Design review of a minibinder against an ABC transporter ATP-binding protein

The target sequence, from an Actinomycetes ABC transporter ATP-binding protein: MINRCSLTCYDLFMQFPHAGRPALDDVSLVMPAGSVNVIVGASGSGKSTLLMCLAGLEAPTRGRVVHGDVDVYGLDDRRRAAWRLQTIGLVFQNSELVPELTLRDNIALPLELLGTGRRDALKRADHLAEILDLSESNKRRPSEVSGGQAQRAAVGRALAHRPAVVLADEPTGALDTTNRHAVIDLLDELVRAEGSTLVMVTHDEHTLPGNARIIRLADGRIVGDAS

The starting design, an 87-residue minibinder: MSEAEREFKEALKEIEKLLDEVLEGKVPHDEELKERARKIHERVAKVYFKKMKEENGGKLSENEKKYLDDTLRFSGMVFYLVNYMPF

The site combines a hydrophobic helical patch at target Leu109 and Leu113 with a loop bearing target Glu96, Val98, Glu100 and Leu101. The binder's third helix lies across both, its second helix meets target Glu100, and its tail reaches target Leu57, Ala81 and Arg84. All structures and outcomes are computed, not measured: changes in binding reflect how a structure prediction model scores each variant's interface.

The first step puts lysine in place of binder Glu35 and threonine in place of Ser75, neither of which has a lasting target contact. The variant comes out ahead in the prediction and becomes the running best. The new residues also stay clear of the target, so contacts do not explain the gain.

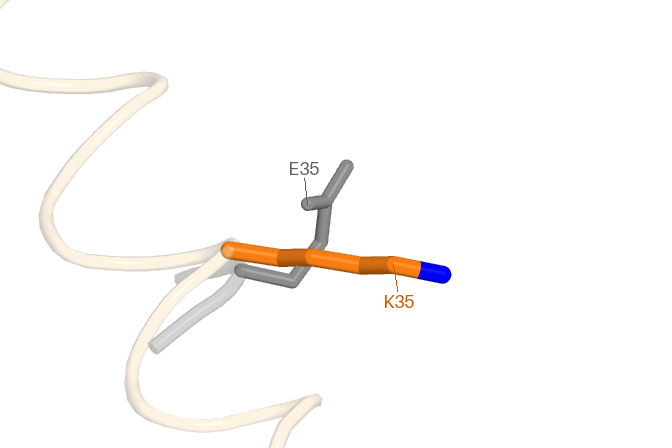
Lysine in place of binder Glu35, with old side chains gray, new ones orange and target residues blue, though none is near enough to appear here. In every panel, a dashed line is a polar contact in that particular model; only those that persist from model to model count as bonds in the text.

Next come arginine in place of binder His41, lysine in place of Gly76 and phenylalanine in place of Tyr84. The histidine touches target Val98 and hydrogen-bonds to Glu100, the glycine grazes target Val98, and the tyrosine brushes target Leu90 and Phe92. This variant is far inferior by the score. No reliable pose emerges; lysine may crowd the space glycine leaves, though its effect is not isolated.

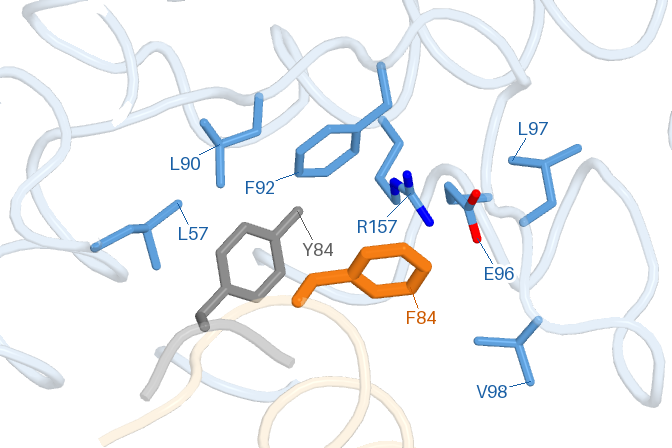
Phenylalanine in place of binder Tyr84, near target Leu90, Phe92 and Glu96.

The third step tries glutamine in place of binder Arg73, isoleucine in place of Met77 and glutamate in place of the lightly engaged Tyr84. The arginine rests against target Asp105 and Arg118, the methionine against target Leu109, Glu112 and Leu113. The prediction puts the variant far behind. Its placement is uncertain, possibly because branched isoleucine fits the leucine patch less well than flexible methionine.

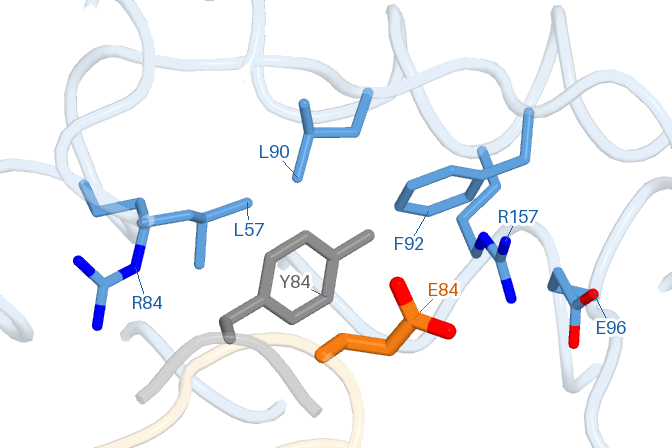
Glutamate in place of binder Tyr84, overlaid on the earlier pose near target Leu90, Phe92 and Glu96.

Leucine in place of binder Arg73 is then paired with arginine in place of Phe87. The old arginine sits by target Asp105 and the like-charged Arg118, while the phenylalanine has no persistent partner in the running best. By the score, the pair is greatly inferior. The model cannot place it confidently, which suggests that any relief of charge repulsion is outweighed.

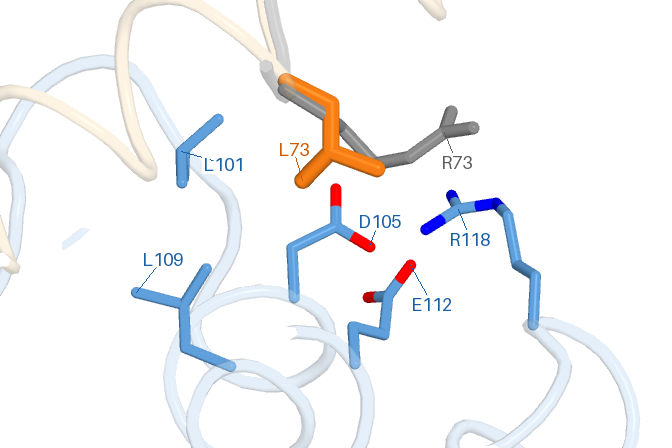
Leucine in place of binder Arg73, near target Asp105, Glu112 and Arg118.

The fifth step has lysine in place of binder Arg73, beside target Asp105 and Arg118, and glutamate in place of binder Tyr80, which lies against target Leu109, Leu113 and Arg157. It comes out far behind in the prediction, with no dependable pose. Since lysine keeps the original charge, the likelier cause is trading an aromatic ring for a carboxylate on a hydrophobic patch.

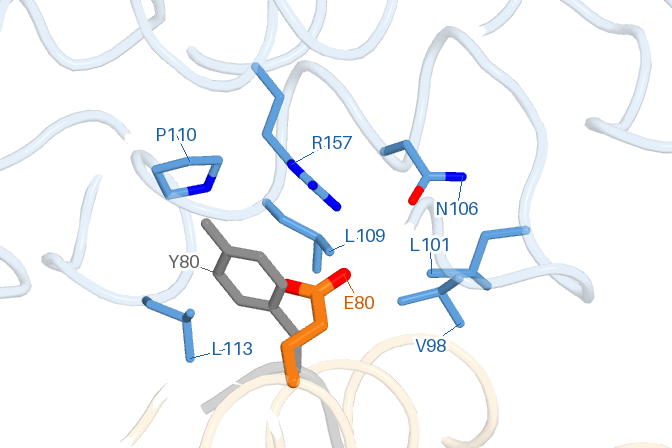
Glutamate in place of binder Tyr80, overlaid on the earlier pose near target Leu109, Leu113 and Arg157.

Glutamine in place of binder Phe49 comes with isoleucine in place of both Phe79 and Asn83. The first ring meets target Glu100 and Arg141, the second meets target Val98, and the asparagine has no regular contact. The result is much inferior by the score. Its binding mode is unresolved, perhaps because two broad packing surfaces disappear together.

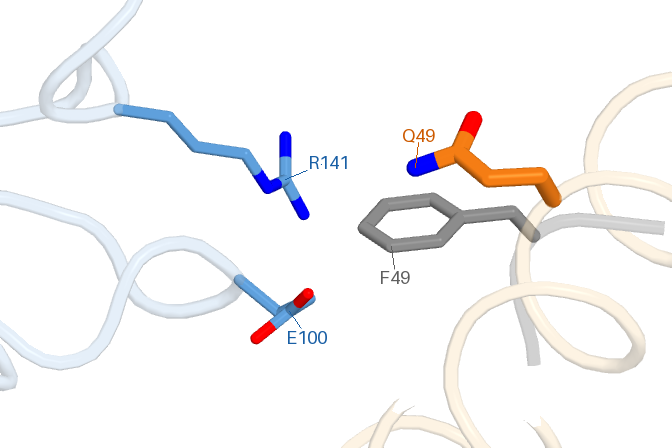
Glutamine in place of binder Phe49, near target Glu100 and Arg141.

The seventh step sets lysine in place of binder Ala45, which nestles against target Glu100, and valine in place of the unengaged binder Phe87. The design falls far behind in the prediction and has no trustworthy pose. Although lysine could pair with glutamate, there may be too little room for its long side chain.

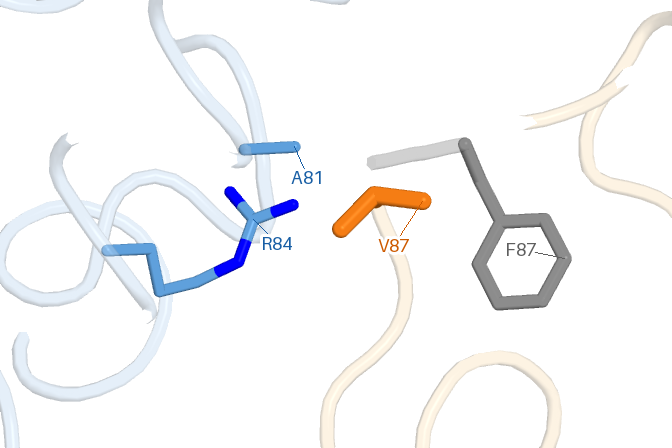
Valine in place of binder Phe87, overlaid on the earlier pose near target Ala81 and Arg84.

Valine in place of binder Ala37, which lacks a steady contact, accompanies isoleucine in place of Tyr84, which skims target Leu90 and Phe92. This design is superior by the score, and both substitutions carry forward. Binder Ile84 packs against target Glu96. A compact hydrophobic group may sit better along the glutamate's carbon stem, though the valine could contribute indirectly.

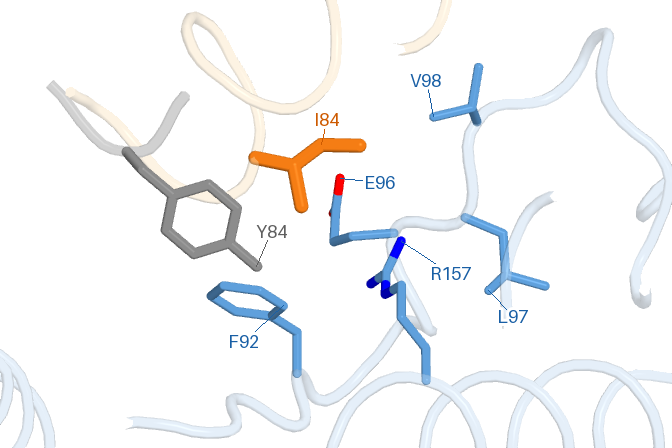
Isoleucine in place of binder Tyr84, with the old binder overlaid on the new pose near target Phe92 and Glu96.

The ninth step puts isoleucine in place of binder His41, a hydrogen-bond partner of target Glu100, and tyrosine in place of binder Ile84, which touches target Glu96. It comes out behind in the prediction. The tyrosine contacts target Phe92 and hydrogen-bonds to Glu96. Target Glu100 touches binder Ile41 and gains a salt bridge with binder Arg38, but loses the histidine's hydrogen bond and its packing with binder Phe49. The new polar links apparently fail to offset the other changes.

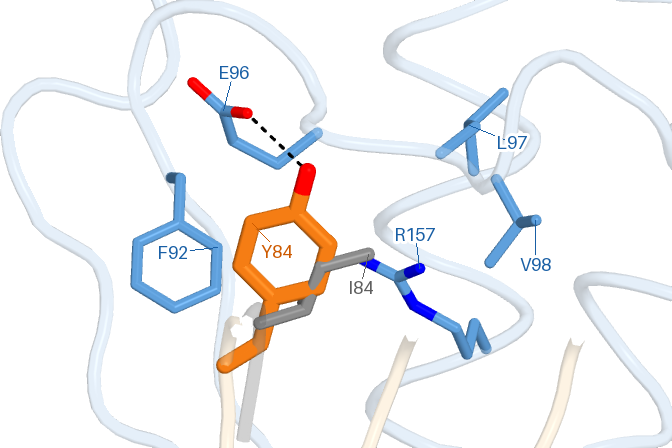
Tyrosine in place of binder Ile84, near target Phe92 and Glu96.

Lysine in place of binder Ala45 returns, now with tryptophan in place of Met77. The alanine adjoins target Glu100, and the methionine covers target Leu109 and Leu113. The score rates this variant far inferior. No convincing pose is found. Either larger residue could crowd the interface, and lysine at position 45 has now featured in two large drops, though never alone.

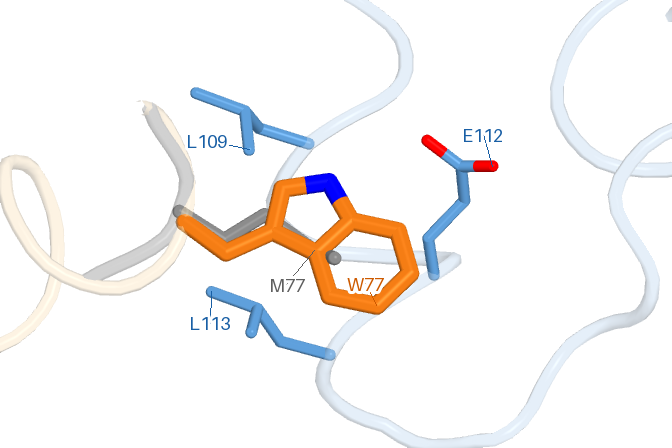
Tryptophan in place of binder Met77, near target Leu109, Glu112 and Leu113.

The eleventh step introduces tyrosine in place of binder Leu19, glutamate in place of Pro28 and tyrosine in place of Phe87. Of the old residues, only the phenylalanine now holds a contact, with target Ala81. The prediction places this variant ahead, making it the running best. Binder Tyr87 keeps that contact, Glu28 makes none, and Tyr19 just reaches target Leu113. Extra cover for the leucine patch may help, but so light a touch explains little.

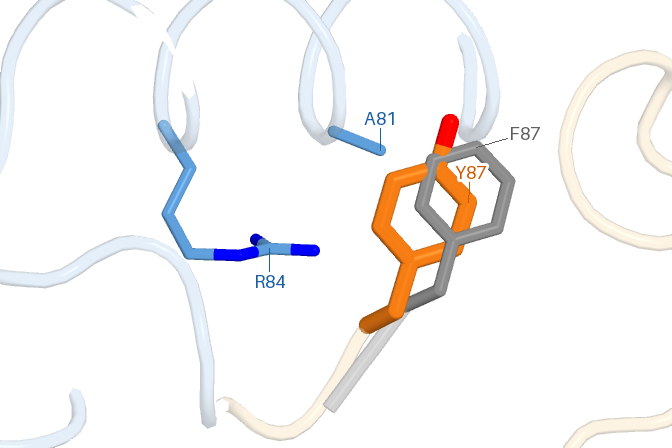
Tyrosine in place of binder Phe87, near target Ala81 and Arg84.

Histidine in place of binder Gly76 is combined with glutamine in place of Tyr80. The glycine lightly meets target Val98 and Leu101, while the tyrosine spans target Leu109, Leu113 and Arg157. The combination lands far behind in the prediction, without a settled pose. Added bulk at the glycine and loss of the ring are both plausible causes.

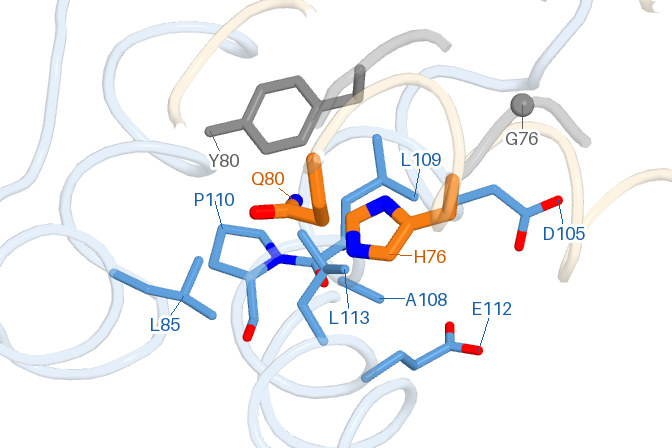
Glutamine in place of binder Tyr80 and histidine in place of Gly76, overlaid on the earlier pose near target Asp105, Leu109 and Leu113.

The thirteenth step uses lysine in place of binder Glu24, which grazes target Arg78, and histidine in place of binder Phe79, which leans on target Val98. The score is about level, and the running best stands. Both contacts persist, suggesting that another flat ring can serve at position 79 and that charge at position 24 matters little.

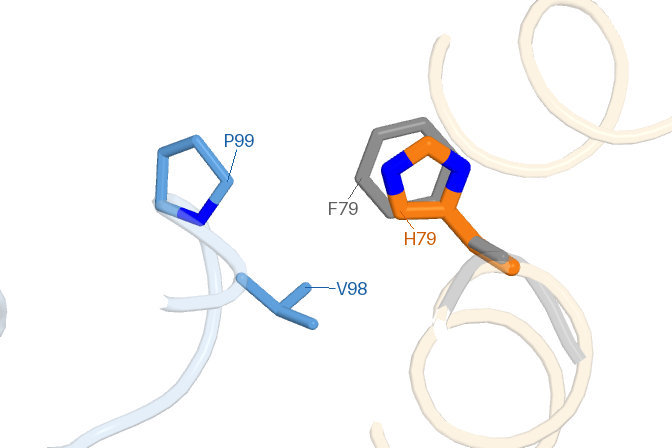
Histidine in place of binder Phe79, near target Val98 and Pro99.

Leucine in place of binder Tyr80 follows, with asparagine in place of Pro86 and phenylalanine in place of Tyr87. The old residues meet, respectively, target Leu109, Leu113 and Arg157; target Leu57 and Arg84; and target Ala81. The variant is far inferior by the score. Both tail positions keep their contacts, but binder Leu80 misses target Leu113, and binder Met85 exchanges packing against target Arg84 and Leu90 for a backbone hydrogen bond to that arginine. Reduced packing at either spot may account for the drop.

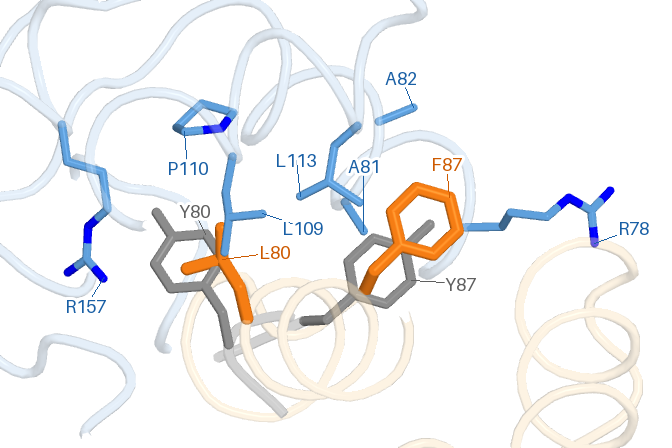
Leucine in place of binder Tyr80 and phenylalanine in place of Tyr87, near target Ala81, Leu109, Leu113 and Arg157.

The fifteenth step tests glutamine in place of binder Glu24, at the fringe of target Arg78, and tyrosine in place of binder Leu72, which sits against target Leu101. It ends up far behind in the prediction, and its pose is unreliable. Because position 24 accepts lysine, the likelier problem is a ring too bulky for the contact between the two leucines.

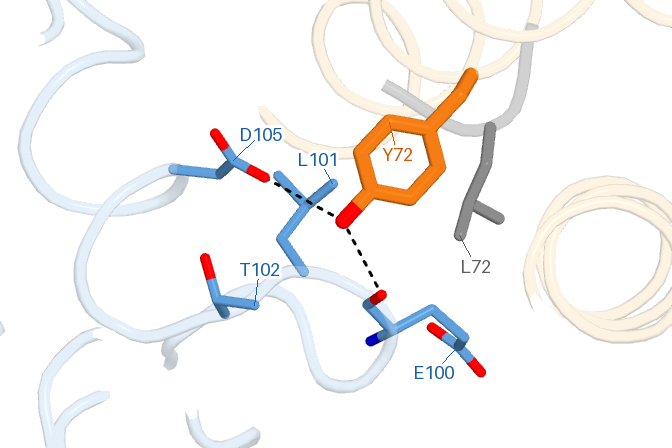
Tyrosine in place of binder Leu72, near target Leu101 and Asp105.

Alanine in place of binder Leu23 is tried with asparagine in place of His41. The leucine's backbone hydrogen-bonds to target Arg78, and the histidine does so to target Glu100. The prediction comes out roughly even, so the running best is unchanged. Both contacts fade to light touches and binder Phe49 loses its packing with target Glu100, which suggests that none of these interactions is essential.

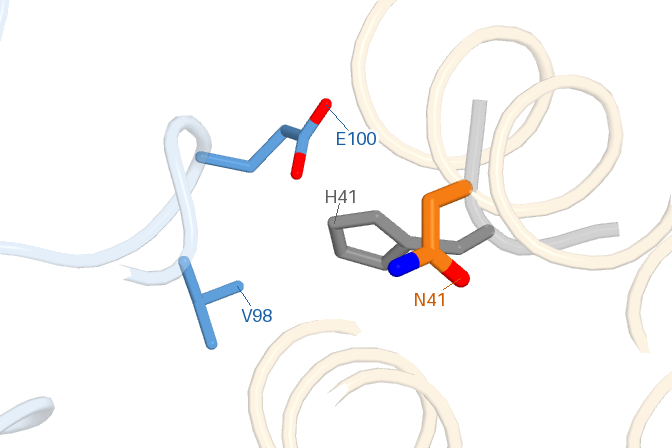
Asparagine in place of binder His41, near target Val98 and Glu100.

The overall best is the design from the eleventh step, carrying the substituted residues Tyr19, Glu28, Lys35, Val37, Thr75, Ile84 and Tyr87. It is far superior to the start by the score, and its interface is predicted with confidence. Its sequence: MSEAEREFKEALKEIEKLYDEVLEGKVEHDEELKKRVRKIHERVAKVYFKKMKEENGGKLSENEKKYLDDTLRFTGMVFYLVNIMPY

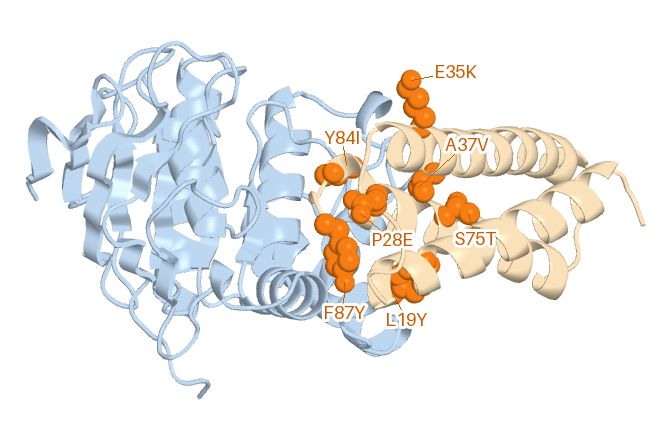
The final complex, with the target pale blue, the binder pale orange and side chains that differ from the start as orange spheres.

The predictions favor broad hydrophobic cover of target Leu109 and Leu113, supplied by binder Met77 and Tyr80 with help from binder Leu81. Around this core they favor a binder with leucine at 72, arginine at 73, small residues at 45 and 76, and rings at 49 and 79, the latter either phenylalanine or histidine. Toward the tail, they favor isoleucine at 84 against target Glu96, retention of binder Met85 and Pro86, and tyrosine at 87 over target Ala81. Binder positions 23 and 24 appear forgiving, and 41 accepts asparagine.

Every step combines substitutions, so these preferences are inferences. On that footing, the predictions favor avoiding bulk at binder positions 45, 72 and 76, branched or oversized residues at 77, replacement of Arg73, and especially a smaller, nonaromatic side chain in place of Tyr80.